Interface changes in a nanobody designed against a Bartonella DUF4926 protein

The starting design is a 124-residue nanobody modelled against the strands and neighbouring loops of a DUF4926 domain-containing protein from an unclassified Bartonella. All structures and effects on binding are computed, not measured.

Target: MKYKLFDIVVVLEDLETENLQKGERGTIIEIFSNPCIAYEVEFIDDRGVTFKQIPLLPTQISPWSSD

Starting design: QVQLVESGGGLVQAGGSLRLSCAASGRTSSISRMGWFRQAPGKEREFVAAIDWALGFTYYADSVKGRFTISRDNAKNTVYLQMNSLKPEDTAVYYCAAQVDFRRPYAAEDYDYWGQGTQVTVSS

Folding the sequences together gives this model.
Amino acid sequence: MKYKLFDIVVVLEDLETENLQKGERGTIIEIFSNPCIAYEVEFIDDRGVTFKQIPLLPTQISPWSSD
Amino acid sequence: QVQLVESGGGLVQAGGSLRLSCAASGRTSSISRMGWFRQAPGKEREFVAAIDWALGFTYYADSVKGRFTISRDNAKNTVYLQMNSLKPEDTAVYYCAAQVDFRRPYAAEDYDYWGQGTQVTVSS
């Protein structure tokens, strides 16, 4: 597994059909292995409310760097 | 814009099996996720299962995990709920629901379209 539960990740490229922009930061809250490896990523707004919770492929995300 | 019609409910003995179907029509290309919820008399509507439309990742309530299986047939715009090892506690009206955006799969308030429900009764 490239990522683990509760890792912070960022969206690598705009996902226009999903209204997600490159650079959006989310938290992995579930890991899928069937039918393929994917990560359930939760995105919250500035009020702490989930506005998207979506399975993303490893190729659609990268580790978030606080640098 | 999306219509959902459930079928397959009925009366079944404890330990038995039942398969629910939910046929979607209308603007079905907008659906991101479909799910099943249930409501027993005097209780709040509770999440049962959900499936992502495109890749088929599945989500289950703990109370049904291992006993129920959600699946889909994209060609027929239909989702199914196979319910095995049924218990009297599974007695409820089962509702099909559809989510346009990917939001929380377990939260009823995050689903946009609802069916009319189908009764499932499990006798001891």

Numbering is sequential along each chain and follows no antibody scheme. In CDR1, Arg33 forms a salt bridge with target Glu40 and a hydrogen bond to the backbone of target Gln53. In CDR2, Phe57 lies against target Phe32, Asn34, Pro35, Cys36, Ala38 and Pro55. Tyr59 rests on target Phe32 and hydrogen-bonds to target Glu40, while Asp52 touches target Pro55 and sits near the like charge of that glutamate. In CDR3, Phe102 meets target Glu18, Ile54 and Pro55 and pairs its backbone with that of target Gln53. Arg104 and Pro105 lean on target Thr50 and Gln53, respectively. Each design is compared with its parent, the best design so far.

Tryptophan in place of Arg104 pushes predicted binding sharply downward. The arginine lies along target Thr50, whereas the variant cannot be placed reliably on the target. A rigid, bulky ring may fit poorly where a flexible, charged chain sits, though no new contacts are available to confirm this.

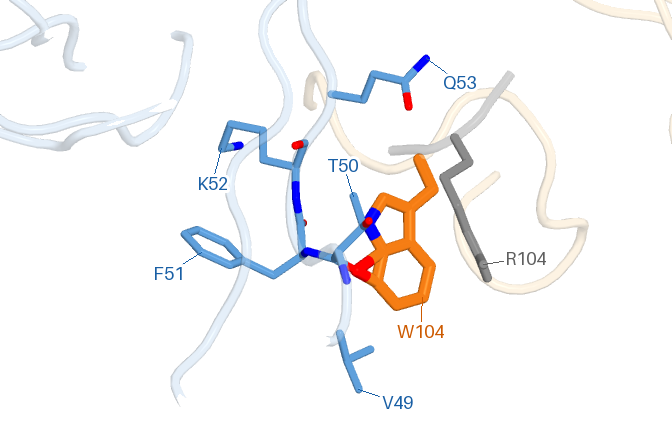
Tryptophan (orange) in place of Arg104 (gray), with target residues Val49 to Gln53 in blue. The close-ups each come from a single predicted structure, whose polar contacts are dashed; only those that persist from model to model count as bonds in the text.

Once glycine is introduced in place of Phe102, arginine in place of Pro105 and glutamate in place of Ala108, the nanobody becomes a far weaker predicted binder, with no dependable pose. Ala108 has no stable contact to lose, so removal of the phenyl and proline rings is the likelier cause, but the changes cannot be separated.

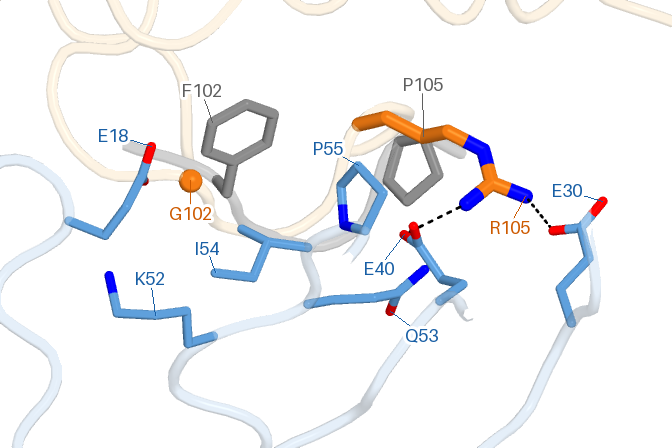
Glycine in place of Phe102 and arginine in place of Pro105, near target Glu18, Gln53, Ile54 and Pro55.

With tyrosines in place of Ser32, Arg33 and Arg104, the binder is expected to fall far short of the parent. Its position on the target becomes uncertain. Ser32 only grazes target Glu18, but Arg33 pairs with target Glu40, and a neutral ring cannot replace that salt bridge.

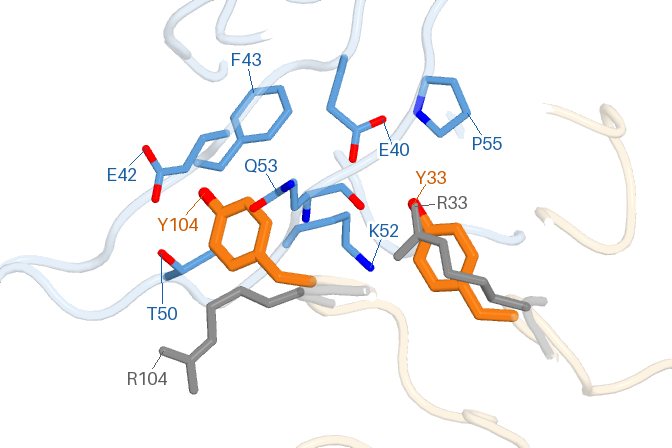
Tyrosines in place of Arg33 and Arg104, overlaid on the parent's pose near target Glu40, Thr50 and Gln53.

For the design with lysine in place of Ser32, the modelled interface binds better. Where the short serine scarcely reaches target Glu18, the longer lysine brings a positive charge close enough for a salt bridge. That pairing probably explains the gain, and Lys32 is carried forward.

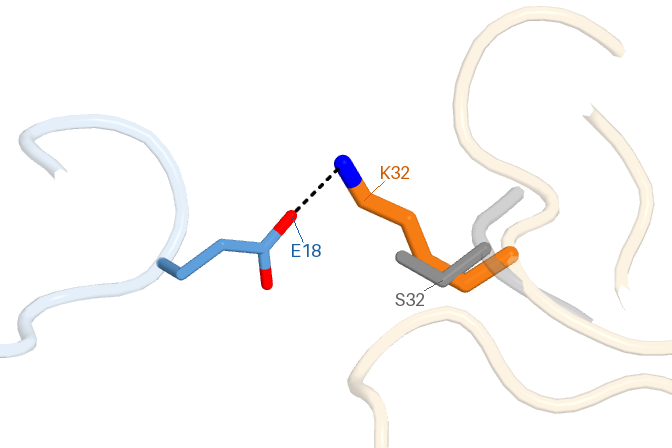
Lysine in place of Ser32, beside target Glu18.

With histidine in place of Phe102 and phenylalanine in place of Arg103, predicted binding deteriorates greatly. His102 keeps the backbone bond to target Gln53 and the contact with target Ile54, gives up target Pro55 and hydrogen-bonds to target Glu18. Phe103 settles against target Phe51, which the arginine only brushes. These contacts do not explain so large a loss.

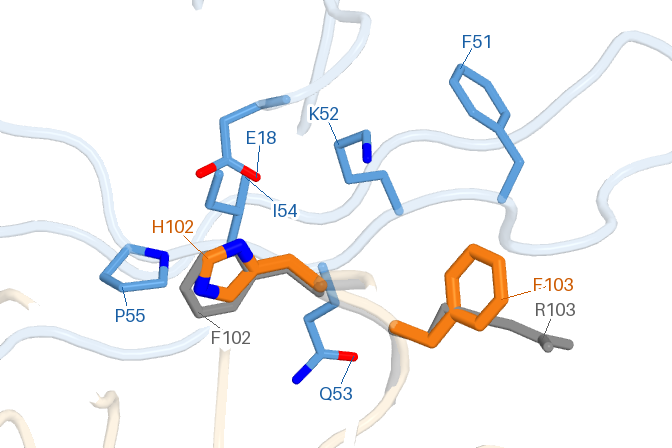
Histidine in place of Phe102 and phenylalanine in place of Arg103, near target Glu18, Phe51, Gln53 and Ile54.

Histidine in place of Phe102, now with arginine in place of Tyr106, gives a better predicted binder. His102 makes the same contacts as in the previous design, its polar ring suiting target Glu18. Tyr106 hardly meets target Gln53, whereas Arg106 forms a salt bridge with target Glu30. Both changes join the parent, although neither can take the credit alone. The contrast suggests that the previous loss owes something to Phe103.

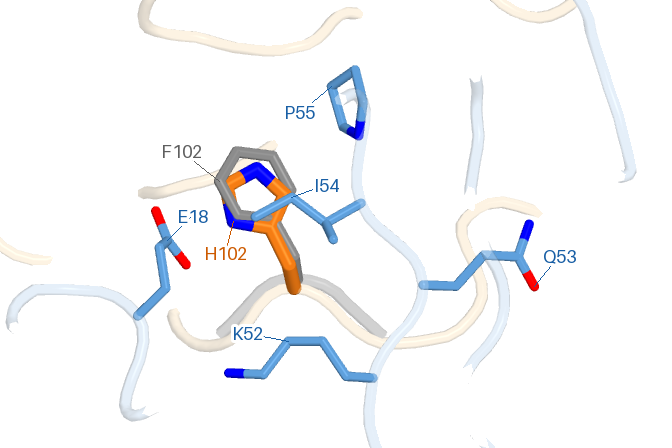
Histidine in place of Phe102, with target Glu18, Gln53 and Ile54.

Phenylalanine in place of Tyr59 and threonine in place of Arg104 drive computed binding steeply down. Phe59 lies against target Glu30, Phe32 and Glu40 but has no hydroxyl to bond with the last of these. The short Thr104 retains only a marginal contact with target Thr50. Either loss could matter, as could the removal of positive charge near an acidic surface.

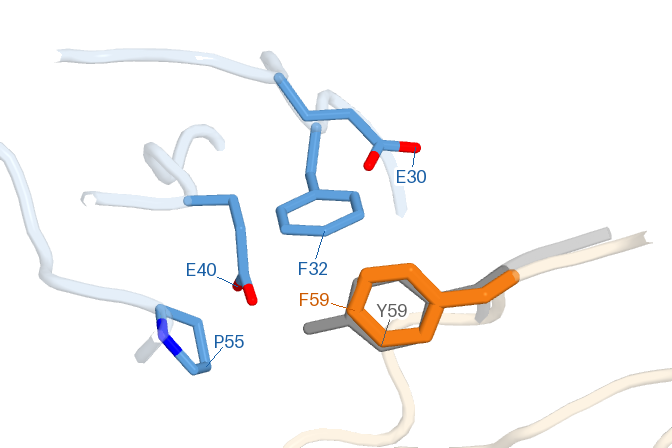
Phenylalanine in place of Tyr59, among target Glu30, Phe32, Glu40 and Pro55.

Once histidine stands in place of Asp52, phenylalanine in place of Arg103 and glutamate in place of Ala108, the design is predicted to bind more weakly. His52 still touches target Pro55, Phe103 again meets target Phe51, and Glu108 makes no lasting contact. Elsewhere, His102 gains packing against target Glu18 while Lys32 loses its salt bridge to that residue, an indirect effect that may account for the decline.

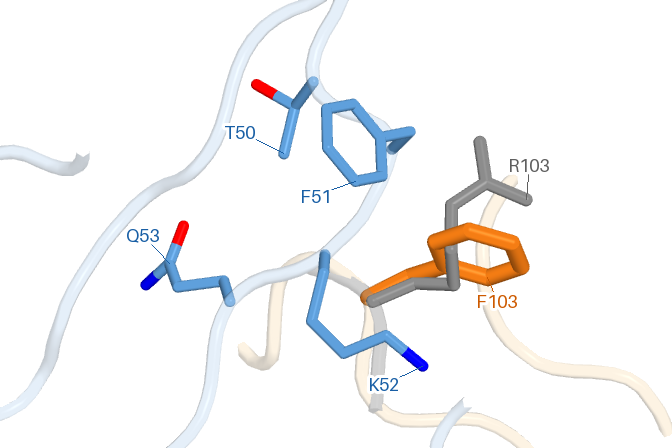
Phenylalanine in place of Arg103, beside target Thr50 to Gln53.

As long as it carries glutamate in place of Arg104 and valine in place of Pro105, the binder is expected to underperform the parent. Glu104 stays on target Thr50 and adds a hydrogen bond to it, but brings negative charge close to target Glu42. Val105 keeps little of the proline's contact with target Gln53. Repulsion and looser packing plausibly outweigh the added bond.

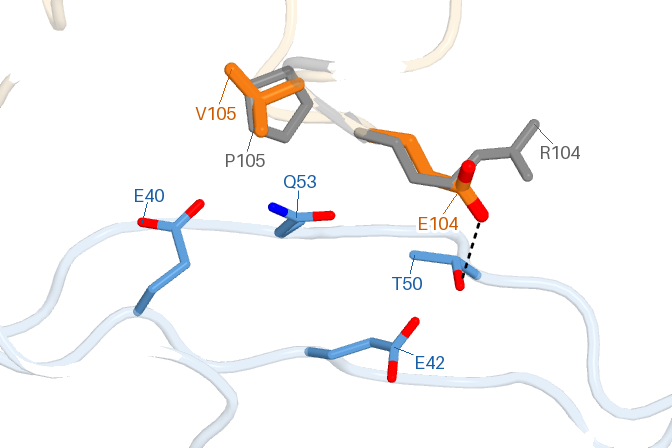
Glutamate in place of Arg104 and valine in place of Pro105, near target Glu42, Thr50 and Gln53.

For the design with serine in place of Lys32 and tryptophan in place of Phe57, the modelled interface binds worse. Returning to serine removes the salt bridge with target Glu18. Trp57 covers much the same patch as phenylalanine, exchanging target Asn34 for target Leu57 and hydrogen-bonding to the backbone of target Cys36. Given the earlier gain from lysine alone, its loss is the likely cause, and the effect of tryptophan remains unresolved.

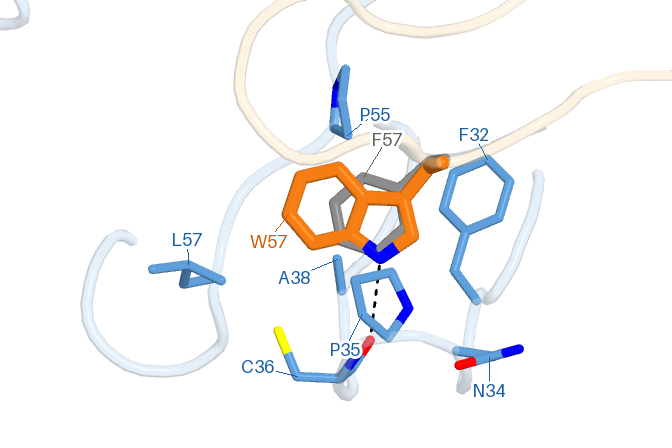
Tryptophan in place of Phe57, with target Phe32, Pro35, Cys36, Pro55 and Leu57.

With isoleucine in place of Phe57, tryptophan in place of Tyr59 and alanine in place of Pro105, predicted binding declines. Of the broad patch under the phenyl ring, Ile57 reaches only target Phe32 and Ala38. Trp59 touches target Phe32 and Pro55 and hydrogen-bonds to target Glu30 instead of Glu40. Ala105 lets go of target Gln53, and Arg104 leaves target Thr50. New contacts from binder Leu55 to target Pro55 and Leu57 apparently fail to compensate.

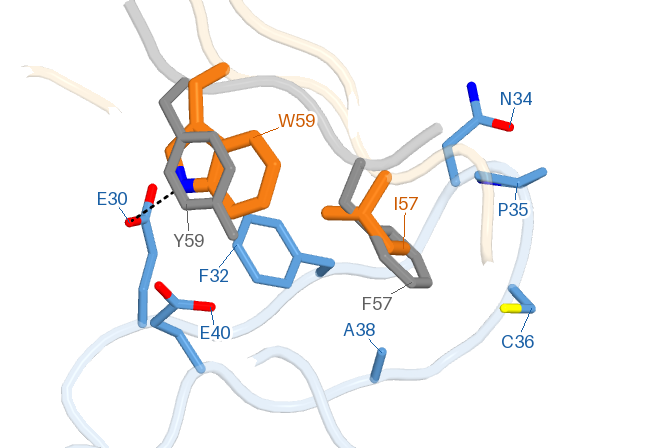
Isoleucine in place of Phe57 and tryptophan in place of Tyr59, near target Glu30, Phe32, Ala38 and Glu40.

Glutamine in place of Thr58 is predicted to be a roughly neutral change. Both side chains merely skim target Phe32, so this position seems to contribute little despite lying between two well-engaged aromatic residues. The parent keeps its threonine.

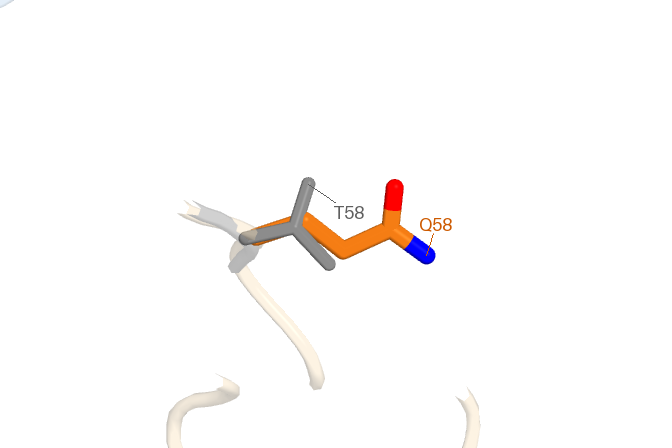
Glutamine in place of Thr58, with no target residue near enough to draw.

Glycine in place of His102 sends predicted binding far lower. The backbone bond to target Gln53 survives, but the hydrogen bond to target Glu18 and the packing on target Ile54 disappear, and Phe57 loses target Cys36. Binder Leu55 gains target Pro55, and binder Asp101 gains a backbone hydrogen bond to target Lys52. Backbone pairing thus appears insufficient without a side chain at 102, and glycine may also loosen the loop.

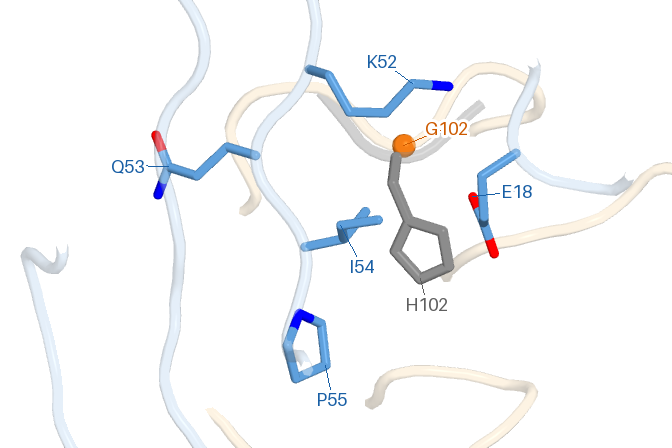
Glycine in place of His102, with target Glu18, Lys52, Gln53 and Ile54.

Once glycine is put in place of Arg33, the nanobody becomes a weaker binder in the model. It loses the salt bridge to target Glu40 and the bond to the backbone of target Gln53, from which Pro105 also withdraws. Tyr59 picks up a contact with target Glu30, seemingly a poor substitute for an arginine that ties two parts of the site together.

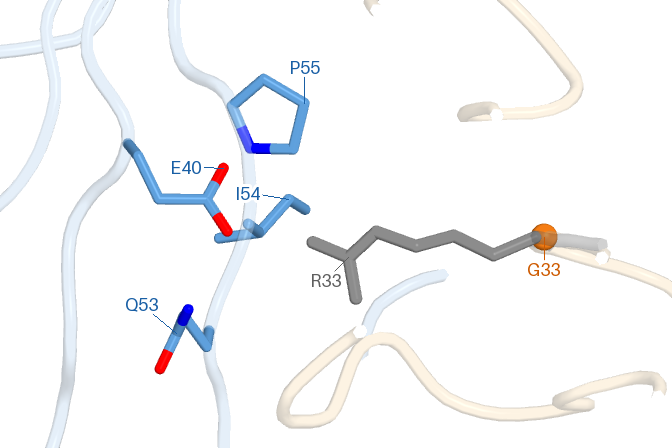
Glycine in place of Arg33, facing target Glu40 and Gln53.

With glutamine in place of Asp52, methionine in place of Leu55 and glycine in place of Asp110, the design is expected to outbind the parent. Gln52 keeps the contact with target Pro55. Leu55 only grazes target Pro35, while the longer, flexible Met55 makes a hydrophobic contact with target Leu57. Position 110 has no stable contact before or after. Both the new packing and the removal of two negative charges may help against this acidic target, and all three changes are carried forward.

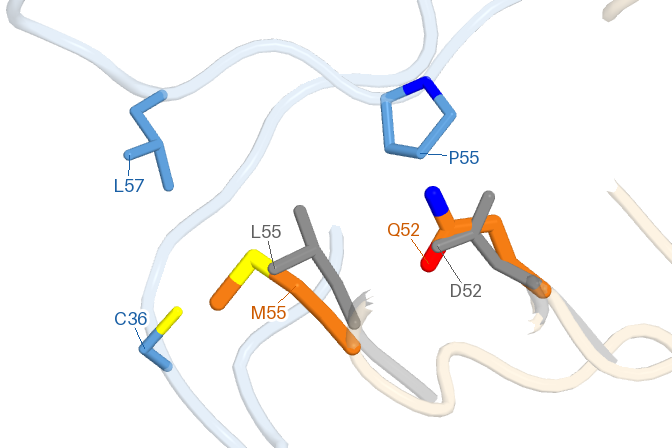
Methionine in place of Leu55 and glutamine in place of Asp52, near target Cys36, Pro55 and Leu57.

For the design with serine in place of Thr58 and methionine in place of Arg106, the computed interface binds worse. Position 58 stays peripheral, but the uncharged Met106 forfeits the salt bridge with target Glu30 and finds no other partner. Since position 58 tolerates glutamine, the missing bridge is the more probable cause.

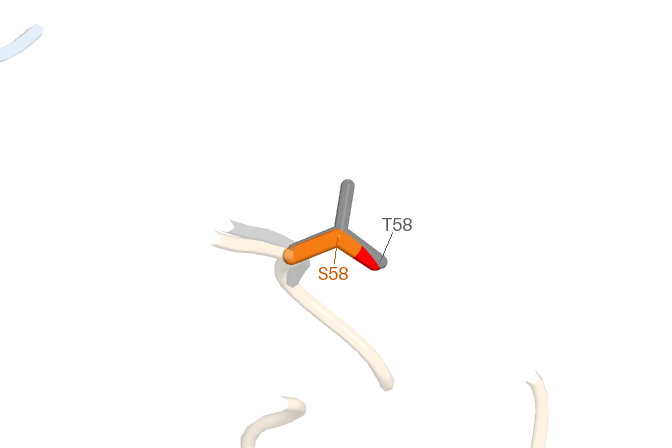
Serine in place of Thr58, with no target residue near enough to draw.

The best design overall carries Lys32, Gln52, Met55, His102, Arg106 and Gly110. It is predicted to bind far better than the starting design, through a confidently modelled interface in which the unchanged Arg103 also hydrogen-bonds to the backbone of target Phe51.

Final design: QVQLVESGGGLVQAGGSLRLSCAASGRTSSIKRMGWFRQAPGKEREFVAAIQWAMGFTYYADSVKGRFTISRDNAKNTVYLQMNSLKPEDTAVYYCAAQVDHRRPRAAEGYDYWGQGTQVTVSS

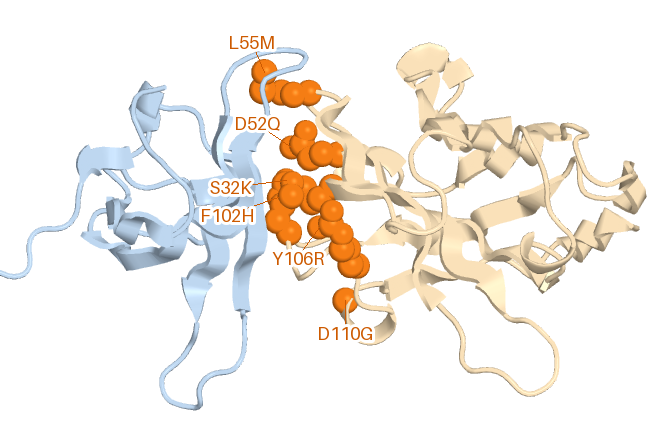
The final complex, with the target in pale blue, the binder in pale orange and side chains that differ from the start as orange spheres.

The predictions favor a binder that meets the target's glutamates with long, positive side chains: Lys32 for target Glu18, Arg33 for target Glu40 and Arg106 for target Glu30. In CDR2 they favor an aromatic ring at 57 over the patch around target Phe32 and Pro55, and a tyrosine at 59 that can bond to target Glu40. Methionine at 55 and neutral residues at 52 and 110 are supported only as a group. In CDR3 they favor a ring such as histidine at 102, spanning target Glu18 and Ile54, with Arg103, Arg104 and Pro105 retained along target Thr50 to Gln53. They argue most directly against glycine at 33 or 102 and tryptophan at 104. Combined changes also count against phenylalanine at 103 and an acidic residue near target Glu42, and suggest that extra packing is a poor trade for a salt bridge.